The target is a SitI3 family protein from Paenibacillus.

Target sequence: MFYLFFLAANCPFHDVKRMVVDLLEGAEIIADSADELGLTTDAYHLTVTEGGDGVKFRSEDYRVSLDVQMWFDLYDGVDGRLNELMRFIGAVMQRHEGDCLLESNGDTAILLRKEQLVIADDSRLNGTQRFPFEHLGVSYRNDRTNVKFD

Starting nanobody, numbered sequentially along its chain: QVQLVESGGGSVQAGGSLRLSCAASGQTLSNYAVGWFRQAPGKEREGVAALNGYDGSTYYADSVKGRFTVSLDNAKNTVYLQMNSLKPEDTALYYCAAEKNPAPNLLNFRIYMYWGQGTQVTVSA

Predicted starting complex, target first:
């Protein structure tokens, strides 16, 4: 089960890497280069990269200027892994005011911040439980993420 | 960072064959998923064939199964798409793409971070 988070960080990538390491204190760093940071936590594996065509596709789809991708691969059988994901995403959103997007399995938008409006949308997830947006720690509106923004 | 360059496109009669190449630089493809995608005018980009460079597993869209073969030449750092028994419906701009992170559906174009610029394939009736 994986999630893609895209962010308009609007800062040097080494500052993004430093922020991620600070927010995930105690995580094991497994890769660290000019264009990539890889970490492992108890809940997920995280790869942070700058640029690429995946970022470009989402920037075009939502008419935003994203510049960082975070790939979360959530470990099977770990209770509260989605809560940990939401806490981290919310912490990033509090540190960076830029637009951002969270996709389930790379195709279903479940969280969108565009021009300071935050929309949470679990309506297209086939799970039996609500997605744990309450752990985000950021104010949001429940709505459809396919709403067109101008 | 990996850069991809497609080649081998062109025009061919129905029933003919073409071999597309995707040459990679910057990183070795042996730790990447590599996918072939195509886009016809007015249609969404669709997965054609994919290869997991780590274990050699291959995946095909139903529309091309038995006609197309994807392969990796590690020494040349190049992925090939052998296209046989071509049909007019195969006419499209063909792209290769690469992704390092594992995913369950390698024919999903949205998971791929790195893309070539494409090579045109035109199949005449």
């Amino acid at each position: 089960m994986f999630y893609l988070f895209f962010l308009a960080a609007n800062c040097p990538f080494h500052d993004v890497k430093r922020m991620v390491v600070d927010l995930l204190e105690g995580a094991e760093i497994i890769a660290d280069s000019a264009d990539e940071l890889g970490l492992t936590t108890d809940a997920y594996h995280l790869t942070v990269t700058e640029g690429g065509d995946g970022v470009k596709f989402r920037s075009e789809d939502y008419r935003v200027s994203l510049d960082v991708q975070m790939w979360f691969d959530l470990y099977d059988g770990v209770d509260g892994r989605l809560n940990e994901l939401m806490r981290f995403i919310g912490a990033v959103m509090q540190r960076h005011e830029g637009d951002c997007l969270l996709e389930s399995n790379g195709d279903t938008a479940i969280l969108l911040r565009k021009e300071q409006l935050v929309i949470a949308d679990d309506s297209r997830l086939n799970g039996t439980q609500r997605f744990p947006f309450e752990h985000l720690g950021v104010s949001y509106r429940n709505d459809r993420t396919n709403v067109k923004f101008d | 960072q990996v850069q991809l360059v497609e080649s081998g496109g062109g025009s061919v009669q129905a029933g003919g064959s073409l071999r597309l190449s995707c040459a990679a630089s910057g990183q070795t493809l042996s730790n990447y998923a590599v996918g072939w995608f195509r886009q016809a005018p007015g249609k969404e980009r669709e997965g054609v064939a994919a290869l997991n460079g780590y274990d050699g597993s291959t995946y095909y869209a139903d529309s091309v199964k038995g006609r197309f073969t994807v392969s990796l030449d590690n020494a040349k750092n190049t992925v090939y798409l052998q296209m046989n028994s071509l049909k007019p419906e195969d006419t499209a701009l063909y792209y290769c793409a690469a992704e390092k992170n594992p995913a369950p559906n390698l024919l999903n174009f949205r998971i791929y971070m790195y893309w070539g610029q494409g090579t045109q394939v035109t199949v005449s009736a």

Every structure and binding outcome described here is a computational prediction, not a measurement.

Q: In the first round, does the nanobody variant K100A, P102I, I111F lose affinity for the target?

A: Yes, predicted affinity falls sharply. In the starting design, binder Ile111 rests against target Phe2 and Trp71, while Lys100 and Pro102, in the same CDR3 loop, only graze the surface. The variant cannot be placed reliably on the target. Phenylalanine may crowd the aromatic patch, or losing proline may loosen the loop, but the effects cannot be separated. The starting design remains the parent.

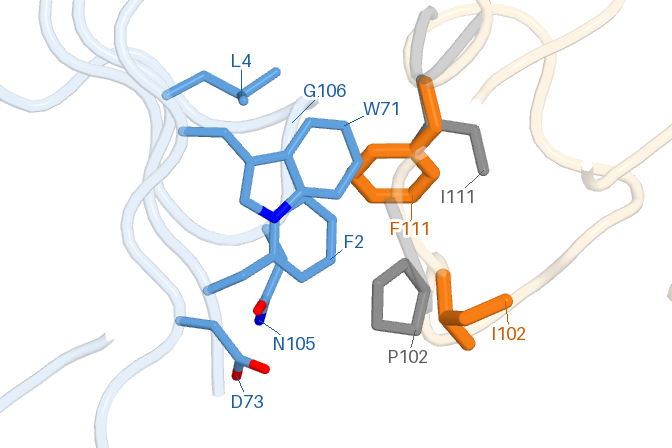
I111F and P102I overlaid on the parent's pose near target Phe2, Trp71 and Asp73, with old side chains gray, new ones orange and target residues blue. Throughout, dashed lines are the polar contacts of just the one model drawn; a bond that most other predictions lack is treated as absent in the text.

Q: So if I introduce T28P, N101H and M113N, does binding go down?

A: No, predicted binding goes up. Like the methionine before it, binder Asn113 lies against target Gly52 and pairs its backbone with that of Asp53, but it adds hydrogen bonds to the target backbone at Asp53 and Gly54. Binder His101 keeps the hydrogen bond to target Thr47 and the contact with Trp71, and now also leans on Thr47. Binder position 28 makes no lasting contact either way, and binder Ala103 slips off target Trp71. The new backbone bonds are a plausible cause, though no mutation is isolated. This variant becomes the parent.

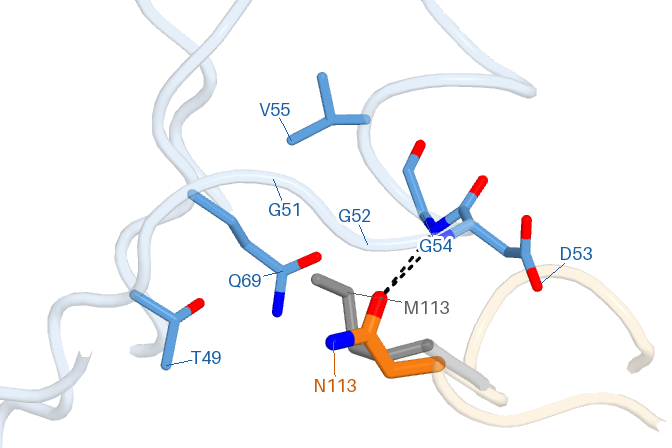
M113N beside target Gly51, Gly52, Asp53 and Gly54.

Q: What's the effect of F109Q on binding?

A: Positive, by prediction. Binder Phe109 touches target Phe57, whereas Gln109 has no regular partner, so the local contacts do not explain the gain. Elsewhere, binder Asn113 adds a hydrogen bond to the backbone of target Gly51, and the backbone of binder Trp115 again bonds to target Asp53, as it does in the starting design. Removing the ring may let the loop settle better. F109Q is carried forward.

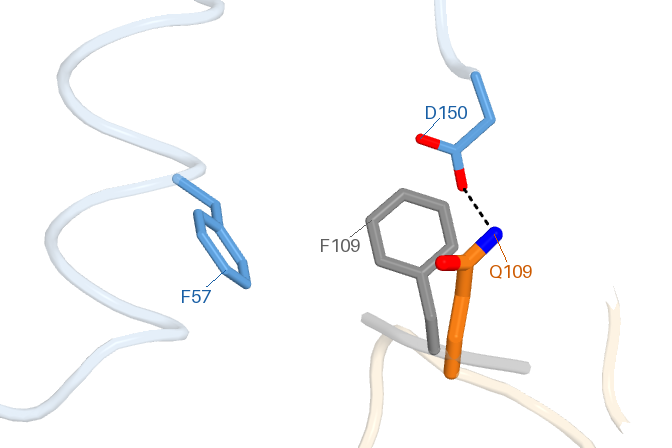
F109Q with target Phe57 and Asp150.

Q: Pick the word for binding with P104G, R110K and N113K: stronger or weaker?

A: Much weaker in the prediction, with no dependable binding arrangement. In the parent, binder Pro104 sits on target Phe2, and binder Arg110 forms salt bridges with target Asp61 and Glu103 plus a hydrogen bond to the backbone of Gly106. Lysine keeps the charge but lacks arginine's broad array of hydrogen bond donors. At 113 it cannot mimic a short amide, and glycine at 104 has no side chain to pack. Any of these could contribute, and the parent stays.

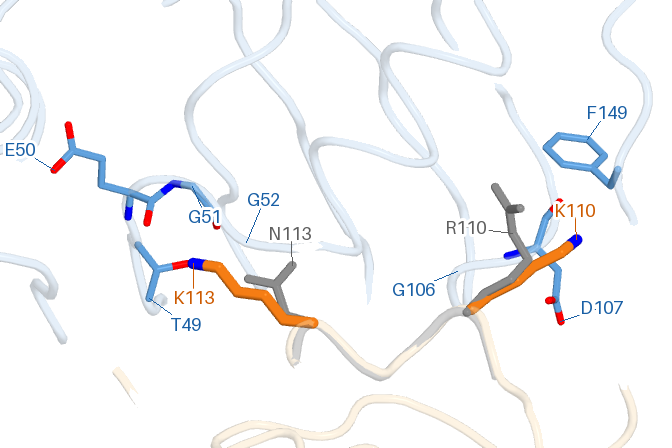
R110K and N113K overlaid on the parent's pose near target Gly51, Gly52, Gly106 and Asp107.

Q: Does the A103P variant lose affinity?

A: Yes, the computed loss is large. In the current parent, binder Ala103 touches both Phe2 and Trp71 of the target, but proline reaches only Phe2. Binder Asn113 also loses its bond to target Gly51. Proline restricts the backbone, so it may bend CDR3 in a way that is felt ten residues along. Alanine is kept.

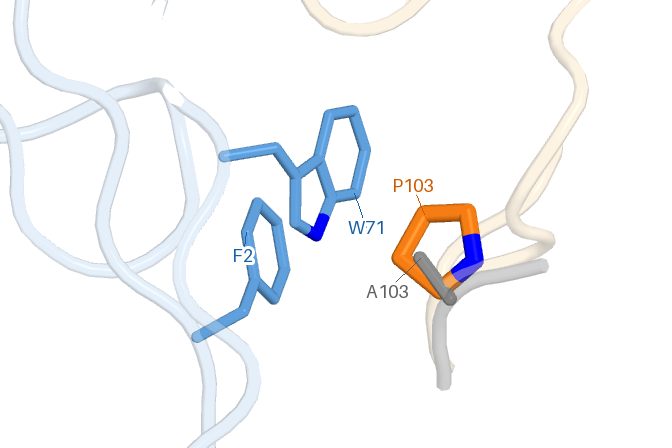
A103P next to target Phe2 and Trp71.

Q: If I introduce H101L, does binding go down?

A: Yes, it is predicted to drop. Binder His101 hydrogen bonds to target Thr47 and lies against both Thr47 and Trp71, while leucine holds no stable contact. Binder Ala103 also leaves target Phe2. New contacts from binder Gln1 to target Asp35 and from binder Pro104 to target Trp71 do not make up the difference. The site seems to suit a polar group that can meet the threonine hydroxyl. The parent is unchanged.

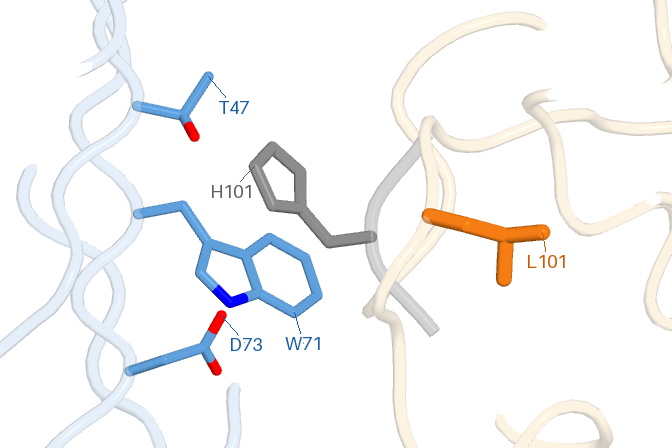
H101L near target Thr47, Trp71 and Asp73.

Q: What is the effect of N113R on binding?

A: Negative, and strongly so in the model. Binder Arg113 retains the backbone pairing with target Asp53 and touches target Thr49. However, it gives up asparagine's contact with target Gly52 and its bonds to the target backbone at Gly51, Asp53 and Gly54. This single mutation suggests that a short amide fits the glycine-rich stretch far better than a long, charged side chain. Asn113 stays.

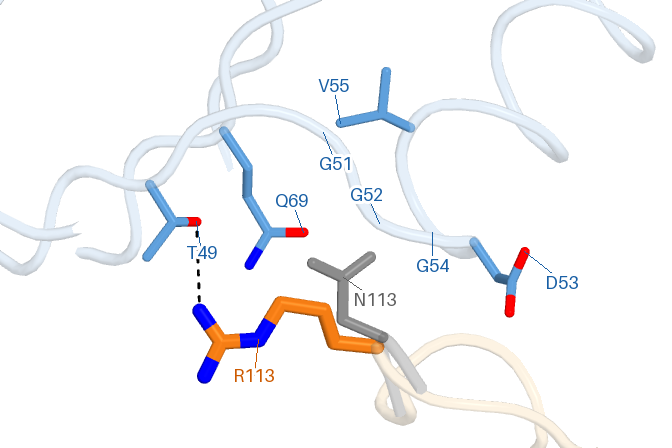
N113R beside target Thr49 and Gly51 through Gly54.

Q: Stronger or weaker: how does the A103F, Y112P, N113I variant bind?

A: Far weaker, as computed, and no trustworthy complex emerges. Isoleucine cannot make the side-chain hydrogen bonds of binder Asn113. Phenylalanine may be too big where binder Ala103 meets target Phe2 and Trp71. Binder Tyr112 only brushes target Gly54, but proline there could distort the neighboring backbone. The blame cannot be divided, and none of these mutations is kept.

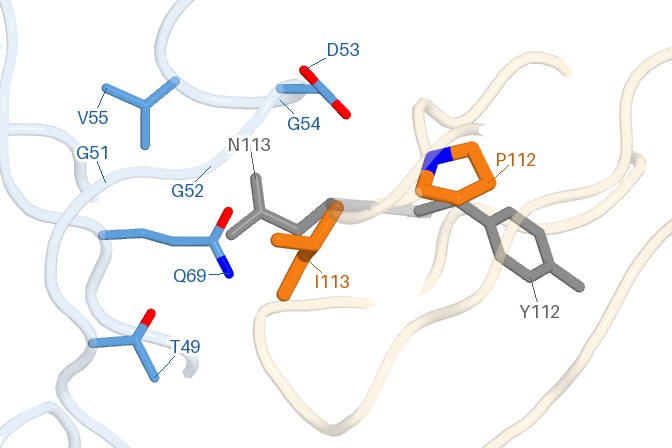
N113I and Y112P overlaid on the parent's pose near target Gly51 through Val55.

Q: Does the E99Y, R110Q, I111L variant lose affinity?

A: Yes, a steep loss is predicted, and its position on the target is uncertain. Neutral glutamine cannot reproduce the salt bridges from binder Arg110 to target Asp61 and Glu103, which makes it a likely contributor. Yet binder Glu99 and Ile111 both contact target Trp71 in the parent, so reshaping them may matter too. The parent stands.

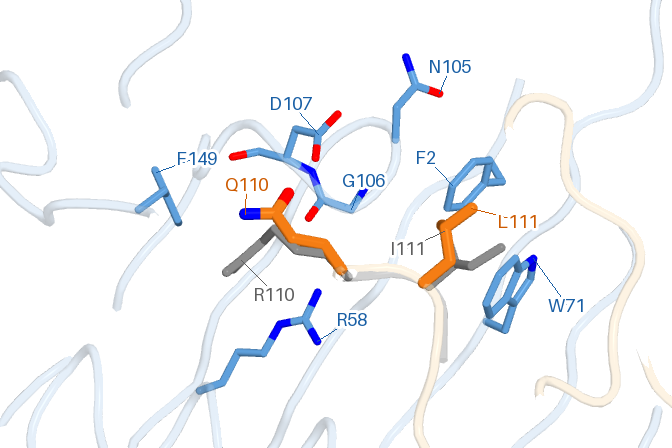
R110Q and I111L overlaid on the parent's pose near target Phe2, Arg58, Trp71 and Gly106.

Q: So if I introduce Y114A, does binding go down?

A: No, modelled binding holds about steady. Binder Tyr114 only skims target Asp53, and alanine does the same. The ring apparently adds little to the interface, even though both its neighbors in the chain hydrogen bond to the target. With no clear gain, the parent keeps tyrosine.

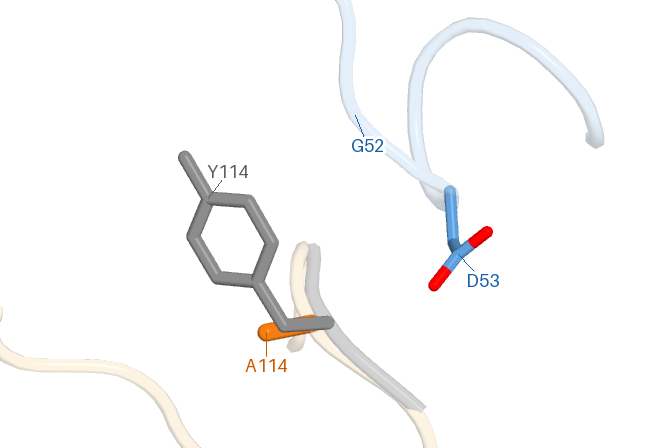
Y114A near target Gly52 and Asp53.

Q: What's the effect of I111L with N113Y?

A: Negative, by a wide predicted margin. Binder Leu111 still touches target Phe2 and Trp71. Binder Tyr113 spreads over target Thr49, Gly51 and Gly52 and bonds to the backbone of Glu50, but all of asparagine's hydrogen bonds vanish, including the backbone pairing. The bonds from binder Arg110 to target Gly106 and from binder Trp115 to target Asp53 go too. The bulky tyrosine probably displaces this segment, although leucine may share responsibility. Neither mutation is retained.

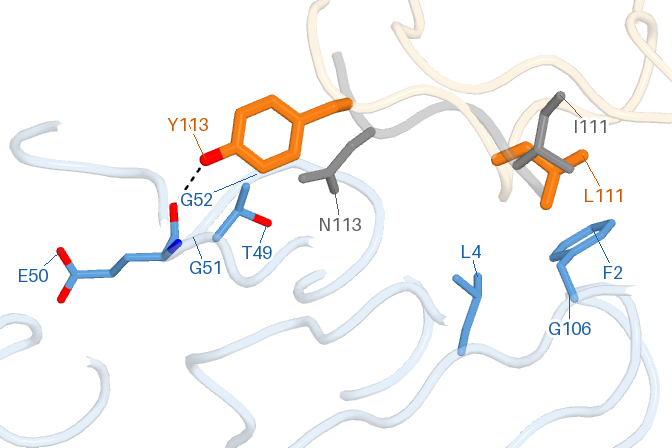
N113Y and I111L with target Phe2 and Thr49 through Gly52.

Q: Pick the word for the E99N variant's binding: stronger or weaker?

A: Weaker, according to the prediction. Binder residue 99 lies against target Trp71 as either glutamate or asparagine, so the contacts offer no explanation. Glutamate's extra length or charge may help support the loop. It stays in the parent.

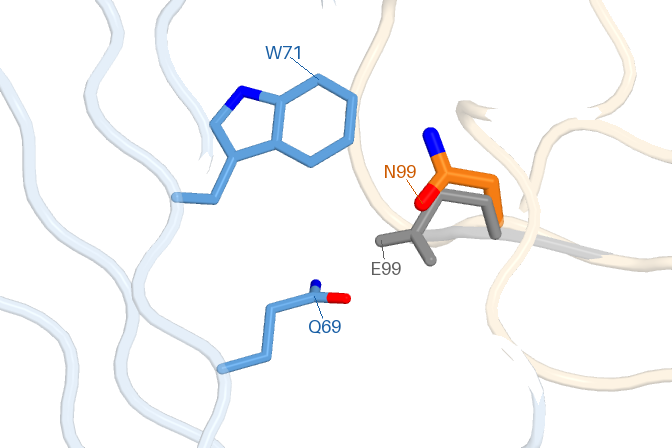
E99N beside target Gln69 and Trp71.

Q: Does the H101N, N108D, Q109F variant lose affinity?

A: Yes, expected affinity falls greatly, and the model finds no convincing fit. In the parent, binder Asn108 hydrogen bonds to target Asp107, so aspartate could bring two negative charges together. Q109F undoes an earlier favorable mutation, and H101N restores the starting design's partner for target Thr47. Repulsion and the returning ring are both suspects, but this round cannot tell them apart. The parent is retained.

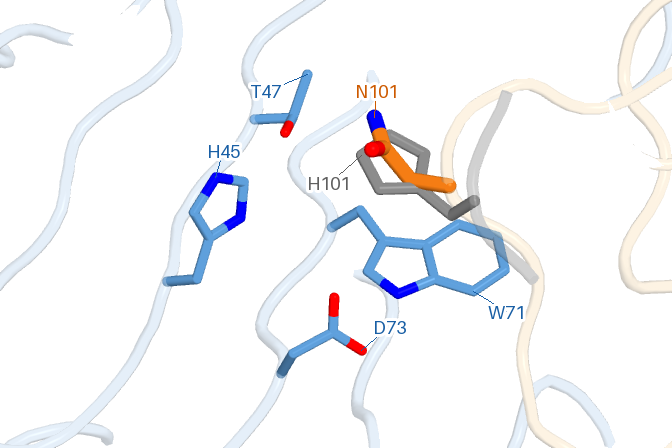
H101N overlaid on the parent's pose near target His45, Thr47, Trp71 and Asp73.

Q: And if I introduce N52D with H101N, does binding go down?

A: No, it is predicted to go up. Binder Asn101 keeps the hydrogen bond to target Thr47 and the contact with Trp71, losing only histidine's packing against Thr47. Binder residue 52, in CDR2, has no persistent target contact before or after, while binder Gln1 gains a hydrogen bond to target Asp35. These contacts do not clearly explain the gain, and neither mutation can be credited alone. The result does suggest that H101N is not the main problem in the previous round. Both mutations are carried forward.

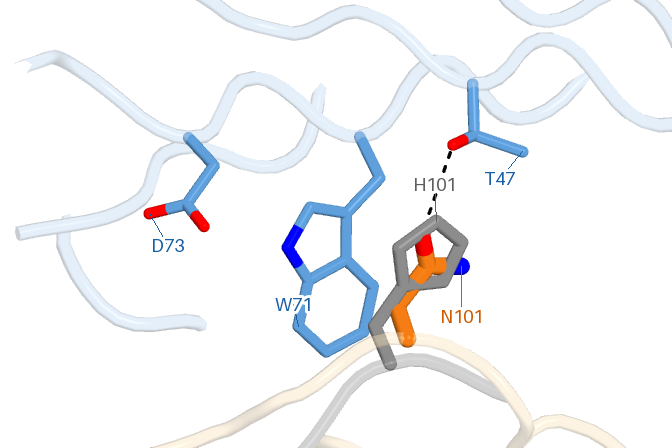
H101N with target Thr47, Trp71 and Asp73.

Q: What's the effect of P102G, P104L and N113D on binding?

A: Negative, with a large predicted loss and no reliable placement on the target. In the parent, binder Pro102 lightly brushes target Trp71 and Asp73, and binder Pro104 rests on target Phe2. Replacing both prolines may leave CDR3 too flexible. Binder Asn113 bonds to the target backbone at Gly51, Asp53 and Gly54. Aspartate is similar in size, but it lacks the amide's hydrogen bond donor and would put a negative charge beside target Asp53. These effects cannot be separated, and the parent stays.

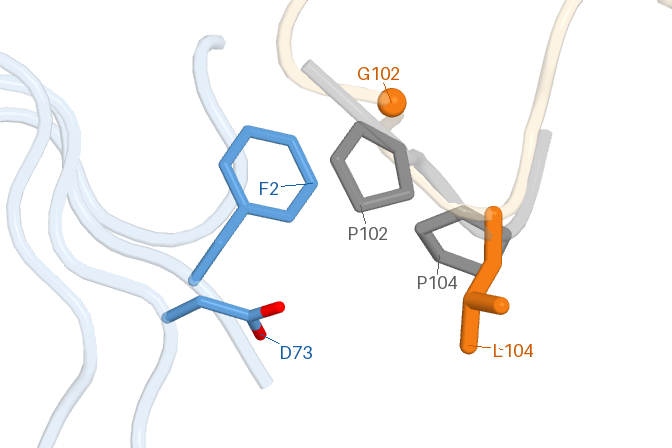
P104L and P102G overlaid on the parent's pose near target Phe2 and Asp73.

Q: Which design comes out best overall?

A: The one from the round that pairs N52D with H101N, which is predicted to bind far better than the start and has a confidently modelled interface. It carries T28P, N52D, F109Q and M113N, with position 101 back to asparagine.

Final sequence: QVQLVESGGGSVQAGGSLRLSCAASGQPLSNYAVGWFRQAPGKEREGVAALDGYDGSTYYADSVKGRFTVSLDNAKNTVYLQMNSLKPEDTALYYCAAEKNPAPNLLNQRIYNYWGQGTQVTVSA

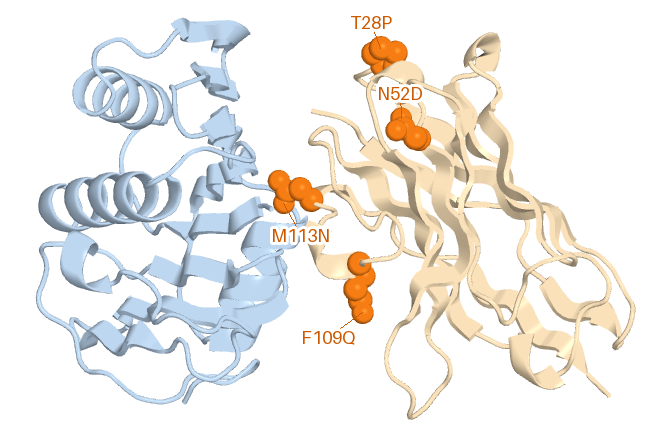
The whole final complex, with the target pale blue, the binder pale orange and side chains that differ from the start shown as orange spheres.

Q: What does this target want from a binder?

A: The predictions favor an interface carried mainly by CDR3. The clearest preference is for a short amide, asparagine, at binder position 113, bonding to the target backbone at Gly51, Asp53 and Gly54. Nearby, binder Trp115 rests on target Asp53 and Phe57. The target's aromatic Phe2 and Trp71 are covered by the binder's compact, nonpolar Ala103, Pro104 and Ile111, with glutamate preferred to asparagine at binder position 99. Binder position 101 suits asparagine or histidine, either of which can hydrogen bond to target Thr47. Binder Arg110 supplies a positive charge for target Asp61 and Glu103, although it, like Pro104 and Ile111, is never changed alone.

The predictions argue against long or bulky side chains at binder position 113, proline at 103 and leucine at 101, and they prefer glutamine to phenylalanine at 109. More tentatively, they discourage replacing Arg110 or placing an acid at 108, next to target Asp107.